# Substitutions in a minibinder against an HPt domain-containing protein

The starting design is a 64-residue minibinder that lays two helices against a mostly helical surface of its target, an HPt domain-containing protein from *Chitiniphilus eburneus*.

Target: MTRILRCMRVSGRSATNRAIIPQPVASSVTGDFLQRYSEPISKPNSDGAPMPPQPIDAQVIAQEVASVDAMLAQLHVQVGMDLRTELVMAFLPLLQETLRTLPPALEAGDADQVINLSHKLKGAALQLGAERLASGCREIELAGRQGLMGHAESSFGEVRQLSLGLLSGLRAH

Starting design: DEEEALEDLLDRVDFLFDVFERVMRRYKGGSPRRRERAFRYRRFMFFLIARRLLEFLRRVESSS

The predicted pose of the binder on its target:
């Protein structure tokens, strides 16, 4: 690929946000959002505020676990070696680390950490066939690159529930 | 999009290298049999990466 083509792609990447200068996303506005998120509270909010994170259907979580199991079976056939232990041993700690460290990074407005954590989990999710998790991680990563911590927080709700479901579902095997 | 597909490939490869580092660390300094398992895993990981790279290159060259 040529340098010119890459420059055009970068320009197209930021077109949706304009060349908005990333601002410190302000501790005072976002300071409460992780506090609300840390509490499993869904306040009824009819004021036109952003919708709170919705619970994910258990069937959607089961489908995500099944997608990972299917990918592991496919890799076993393709490689001729059962890689479940090695892949799951790397994946479960990554899920736990993300669940532990991403909420404080969102609260602190630490965009670099948000990007790094979401990018790392996205790569694992893609390789293991966790497509919904990968999609959610991509949204968090893009929001972090744009400094949009509120959008990143909204996207984390789904990622959190999928991650908890995968932790439970993959340990049962 | 070719660039998105490349980014997805690189993200998958990054995870596979992390898995490999964990495998080597887990089996480092072990018996000859454990070291052989780690080297066998390395060969299979390289096969997976090469296969994904070839699939990406075919997609790019066919450029529907």
């Amino acid at each position: 690929m040529t340098r010119i083509l890459r420059c055009m792609r970068v320009s197209g990447r930021s077109a949706t946000n304009r060349a908005i200068i990333p601002q410190p996303v302000a501790s005072s506005v976002t300071g409460d959002f992780l506090q609300r998120y840390s509490e499993p509270i869904s306040k009824p909010n009819s004021d036109g505020a952003p919708m709170p994170p919705q619970p994910i259907d258990a069937q959607v979580i089961a489908q995500e676990v099944a997608s990972v199991d299917a990918m592991l079976a496919q890799l076993h056939v393709q490689v001729g070696m059962d890689l479940r232990t090695e892949l799951v041993m790397a994946f479960l700690p990554l899920l736990q680390e993300t669940l532990r460290t991403l909420p404080p990074a969102l609260e602190a407005g630490d965009a670099d950490q948000v990007i790094n954590l979401s990018h790392k989990l996205k790569g694992a999710a893609l390789q293991l066939g966790a497509e919904r998790l990968a999609s959610g991680c991509r949204e968090i990563e893009l929001a972090g690159r744009q400094g949009l911590m509120g959008h990143a927080e909204s996207s984390f709700g789904e990622v959190r529930q999928l991650s908890l479901g995968l932790l439970s579902g993959l340990r049962a095997h | 999009d070719e660039e998105e597909a490349l980014e997805d490939l690189l993200d998958r490869v990054d995870f596979l290298f992390d898995v490999f580092e964990r495998v080597m660390r887990r089996y480092k300094g072990g018996s000859p049999r454990r070291r052989e398992r780690a080297f066998r895993y390395r060969r299979f990981m390289f096969f997976l990466i090469a296969r994904r790279l070839l699939e990406f290159l075919r997609r790019v060259e066919s450029s529907s």

On binder helix 1, E4 and D11 form salt bridges with target R138 and K122, while F15 nestles among target A90, G123, A124, Q127 and L128. On helix 2, Y41, F44 and L48 cover a largely hydrophobic target stretch that includes L75, V79, M81 and L83.

All structures and changes in binding described here are computed predictions, untested by measurement. Each mutant is built on and compared with the baseline, the best design up to that point.

## F15I/F44M

Binder F15 sits by target A90, A124 and L128, and F44 rests on target V79 and M81. The mutant is a far poorer predicted binder and is discarded. It cannot be placed reliably on the target. Losing aromatic bulk may be responsible, but the two positions cannot be separated.

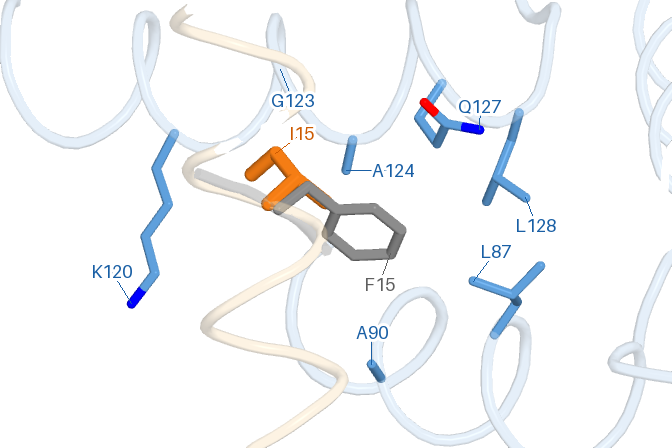
F15I laid onto the earlier pose near target A90, A124 and L128, with the old side chain gray, the new one orange and target residues blue. Each close-up shows one of several predicted models, with close polar atoms joined by dashes; the text follows the consensus of the predictions, so the two can differ.

## R51L

R51 only grazes target Q78. Predicted affinity is higher with leucine, and this mutant becomes the baseline. The binder repositions, settling L51 against Q78 and F47 against target V79. An uncharged side chain probably suits the edge of this greasy patch better.

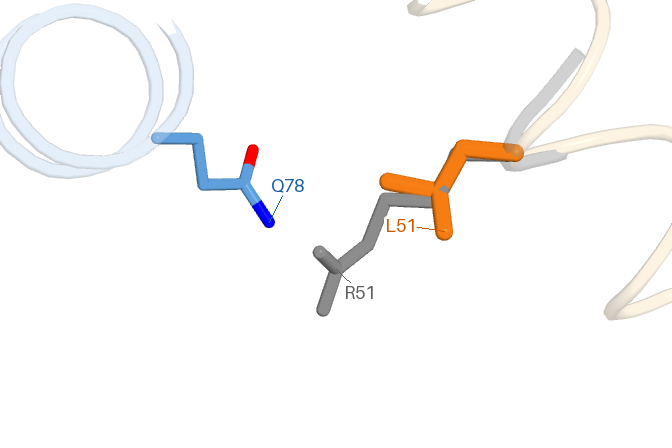
R51L beside target Q78, with the old binder laid onto the new pose.

## V23L/M24Q/L48I

V23 touches target E86, M24 has no lasting contact, and L48 brushes target L75 and Q127. The result is a better predicted binder, so all three substitutions stay. In an adjusted pose, L23 also reaches target M89 and I48 sits firmly against L75, although binder R37 and Y41 lose contacts with the target's M81–L83 loop. Snugger hydrophobic packing is a plausible cause, with no single substitution isolated.

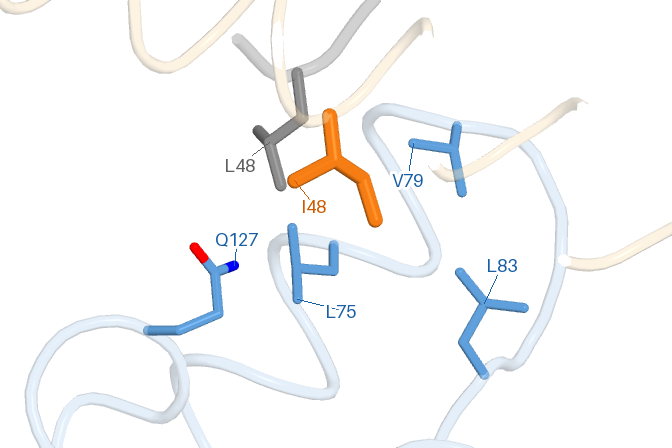
L48I among target L75, V79, L83 and Q127.

## A5Q/R12F/Y41K

A5 is clear of the target, R12 lies along target L126 and Q127 and hydrogen-bonds to the latter, and Y41 touches target E86. Predicted affinity is lower, and the baseline stands. K41 gains a salt bridge with E86, but F12 lies against Q127 and L128 without the hydrogen bond. The binder moves, and its D8 trades target R138 for K122. This rearrangement may outweigh the new bridge.

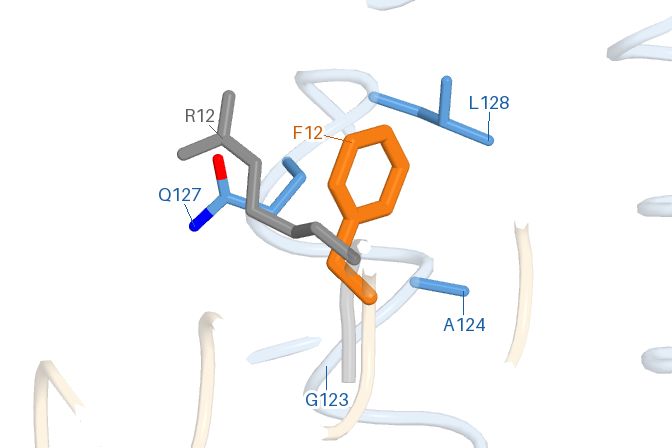
R12F near target Q127 and L128, with the old binder laid onto the new pose.

## F44G/M45V

F44 covers target V79, M81 and L83, while M45 makes no regular contact. This pair gives a better predicted binder and is carried forward. G44 and V45 only skim the target, but binder Y41 now reaches M81 and L83, and I48 reaches L83. Glycine usually destabilizes a helix, yet removing the ring may let these neighbors approach more closely.

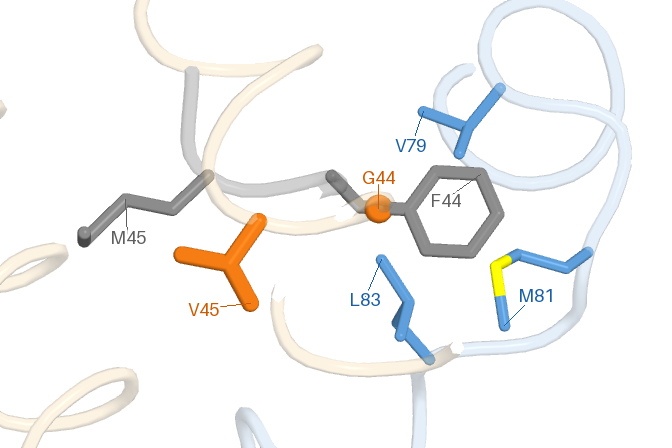
F44G and M45V facing target V79, M81 and L83.

## R37L/Y41K

R37 now has no stable partner, and Y41 rests against target M81, L83 and E86. Predicted affinity is higher, so both substitutions join the baseline. L37 stays off the target, while K41 keeps the tyrosine's contacts and adds a salt bridge with E86. Lysine likely fits because its carbon chain can follow the hydrophobic loop while its tip meets the acid, though R37L may contribute too.

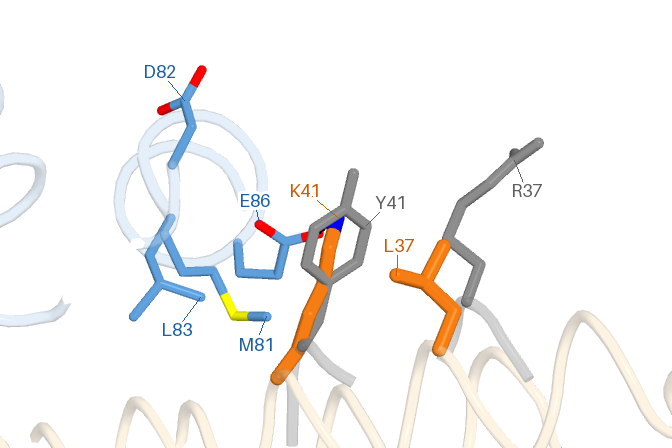
Y41K and R37L near target M81, D82, L83 and E86.

## R12F

R12 still lies along target L126 and Q127, hydrogen-bonded to Q127. Phenylalanine alone makes a poorer predicted binder and is not kept. The rearrangement seen with A5Q/R12F/Y41K returns: the hydrogen bond disappears, D8 leaves target R138, and D11 loses its bridge to target K122. R12F therefore probably explains that earlier loss as well.

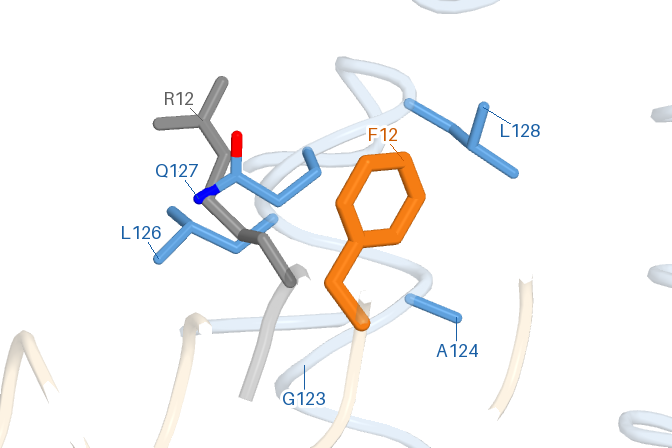
R12F beside target L126, Q127 and L128.

## V19I

V19 sits against target E86 and L87. With isoleucine, predicted affinity is lower, so valine remains. I19 keeps both contacts and adds target A90, which does not explain the decline. The site may simply be tight for an extra carbon.

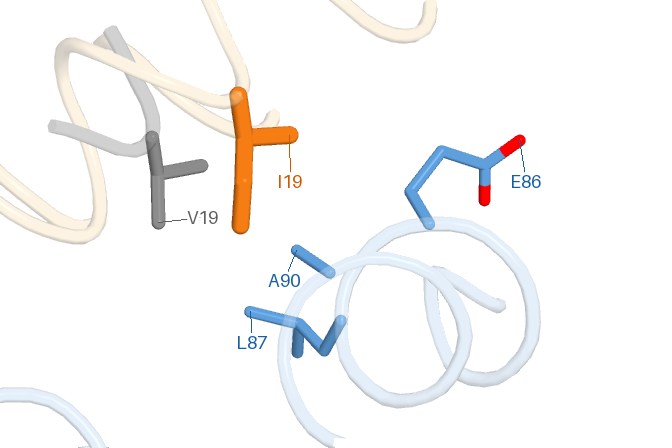
V19I beside target E86, L87 and A90.

## R12L/L23E

R12 hydrogen-bonds to target Q127 and touches L126, while L23 leans on target E86. This mutant is a poorer predicted binder and is dropped. L12 retains only nonpolar contact with Q127, D8 again loses target R138, and E23 brings a negative charge next to E86. Lost polar pairing and charge repulsion could both matter.

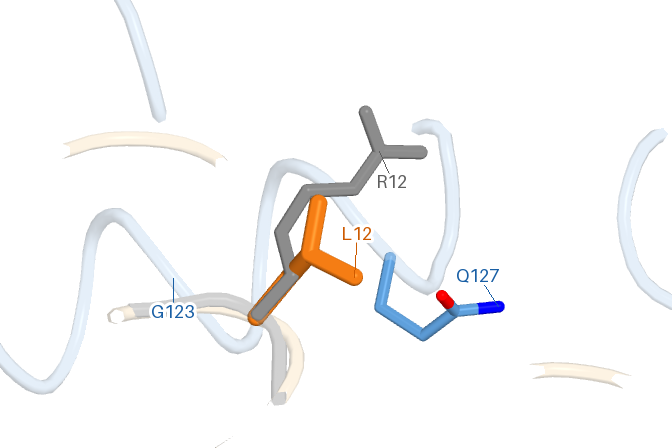
R12L near target G123 and Q127, with the old binder laid onto the new pose.

## F20M/E21M/R52K

F20 and E21 do not engage the target, whereas R52 hydrogen-bonds to target Q127. Predicted affinity is about the same, and the baseline is retained. Both methionines stay off the target, K52 only brushes Q127, and R12 also loses its bond to that residue. New packing of binder V45 and I48 against target L83 may compensate.

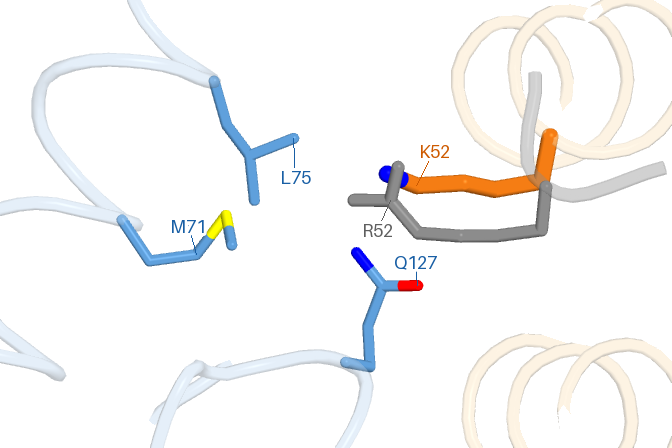
R52K near target M71, L75 and Q127.

## E21Q

E21 has no consistent target partner. Glutamine leaves predicted affinity essentially unchanged and is not adopted. Q21 finds no partner either, so this charge appears to matter little.

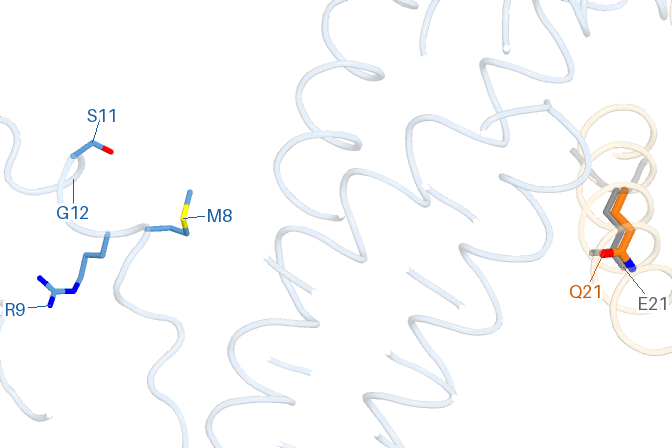
E21Q with target M8, R9, S11 and G12.

## A5Q/D11V

A5 lies outside the interface, while D11 hydrogen-bonds to target H119 and forms a salt bridge with K122. The mutant is a comparable predicted binder, so the baseline holds. Q5 makes no lasting contact, and V11 rests against target H119 and G123. That packing may offset the lost polar bonds.

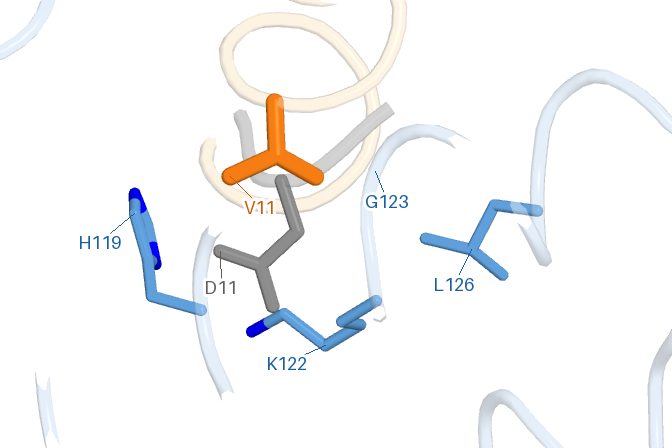
D11V among target H119, K122, G123 and L126.

## D11V/V19I/R33G

D11 pairs with target H119 and K122, V19 touches target E86 and L87, and R33 is away from the interface. Predicted affinity is far lower, and the mutant is set aside. No dependable binding arrangement emerges. V19I was already unfavorable alone, and glycine may weaken helix 2, but the size of the drop has no clear single cause.

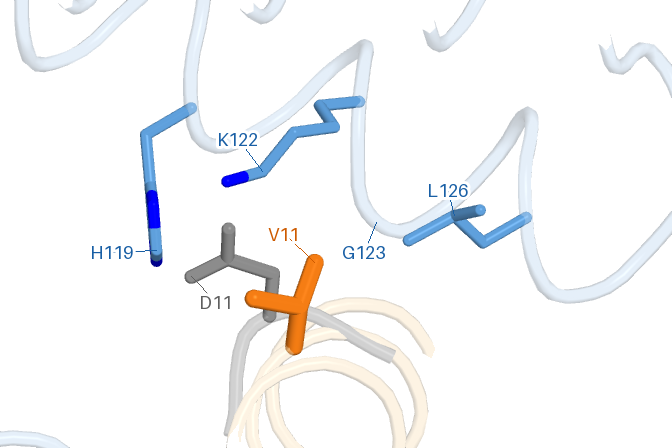
D11V with target H119, K122, G123 and L126.

## R12F/F17L/E21D

R12 contacts target L126 and Q127, while F17 and E21 have no steady partners. The combination is a poorer predicted binder and is not kept. L17 and D21 stay off the target, and F12 brings the same displacement and reshuffled salt bridges as before, making it the likely cause.

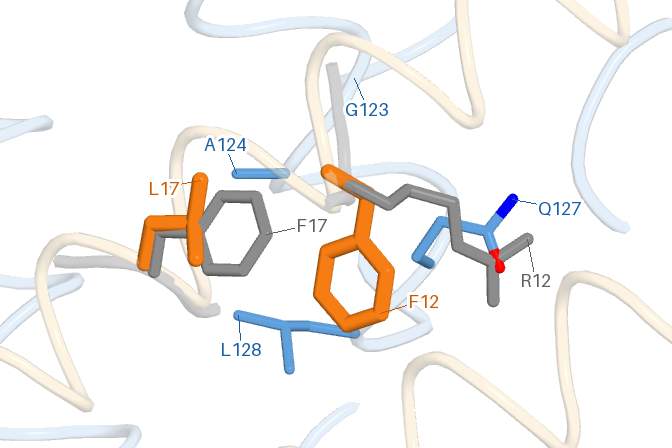
R12F and F17L, with target Q127 and L128 and the old binder laid onto the new pose.

## R12Y/R40F/F47I

R12 hydrogen-bonds to target Q127, R40 grazes target M81, and F47 rests on target V79. Predicted affinity is lower, leaving the baseline in place. F40 meets M81, I47 keeps V79, and Y12 touches L126 and has a backbone hydrogen bond with Q127. However, the binder moves, and both E4 and D8 lose target R138. Every replacement of R12 has broken the D8–R138 bridge, suggesting that arginine helps hold helix 1 in register.

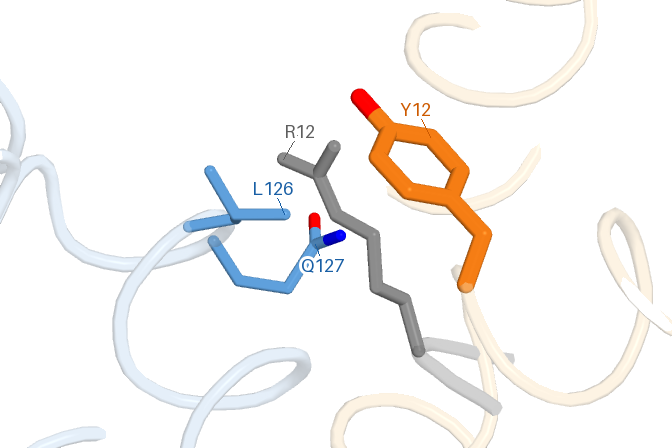
R12Y near target L126 and Q127, with the old binder laid onto the new pose.

## A5Q/R52K

A5 is off the interface, and R52 hydrogen-bonds to target Q127. This pair yields a poorer predicted binder and is discarded. Q5 remains free, K52 hardly reaches Q127, and R12 loses its bond there too. Those losses may count here because the extra L83 packing of F20M/E21M/R52K is absent, although R52K is never tested alone.

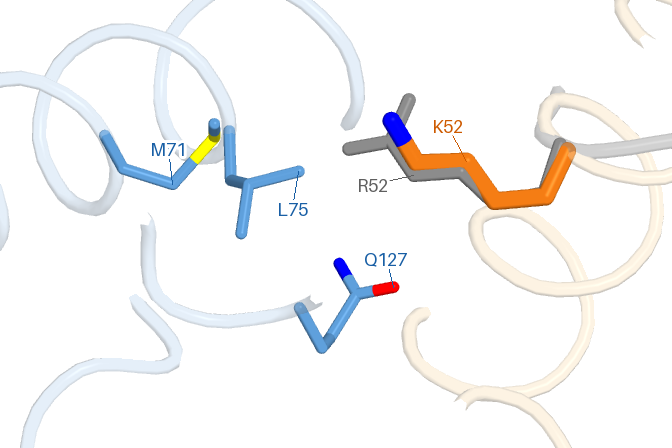
R52K with target M71, L75 and Q127.

## The resulting design

The best design overall carries V23L/M24Q/R37L/Y41K/F44G/M45V/L48I/R51L. It is a far better predicted binder than the start, with a confidently modelled interface.

Final design: DEEEALEDLLDRVDFLFDVFERLQRRYKGGSPRRRELAFRKRRGVFFIIALRLLEFLRRVESSS

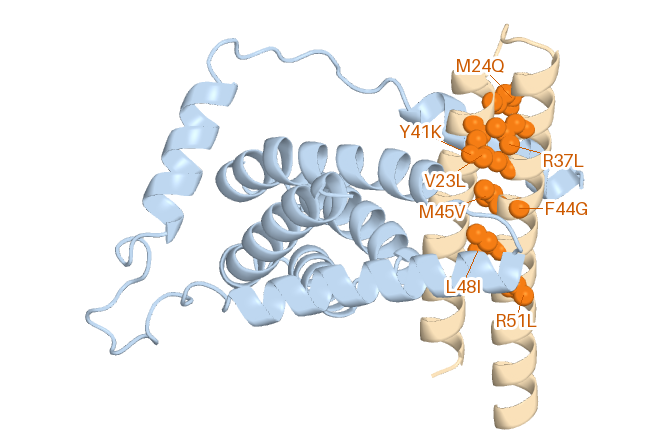
The final complex, with the target pale blue, the binder pale orange and the side chains that differ from the start as orange spheres.

## What this target wants from a binder

On binder helix 1, the predictions favor keeping F15 in the pocket lined by target A90, F91, L94, A124, Q127 and L128, with valine at 19 and leucine at 23 near target E86. Acidic E4 and D8 pair with target R138. D11 meets target H119 and K122, though valine can be tolerated there. Arginines at 12 and 52 both hydrogen-bond to target Q127.

On helix 2, they favor hydrophobic side chains at 47, 48 and 51 against target L75, Q78 and V79. They also favor lysine at 41, spanning the M81–L83 loop to reach E86, and glycine at 44 with valine at 45, although these arrived in paired substitutions.

The predictions argue against hydrophobic or aromatic replacements for R12 and against isoleucine at 19. On less direct evidence, they also discourage shrinking F15, swapping R52 for lysine, or placing an acid beside target E86.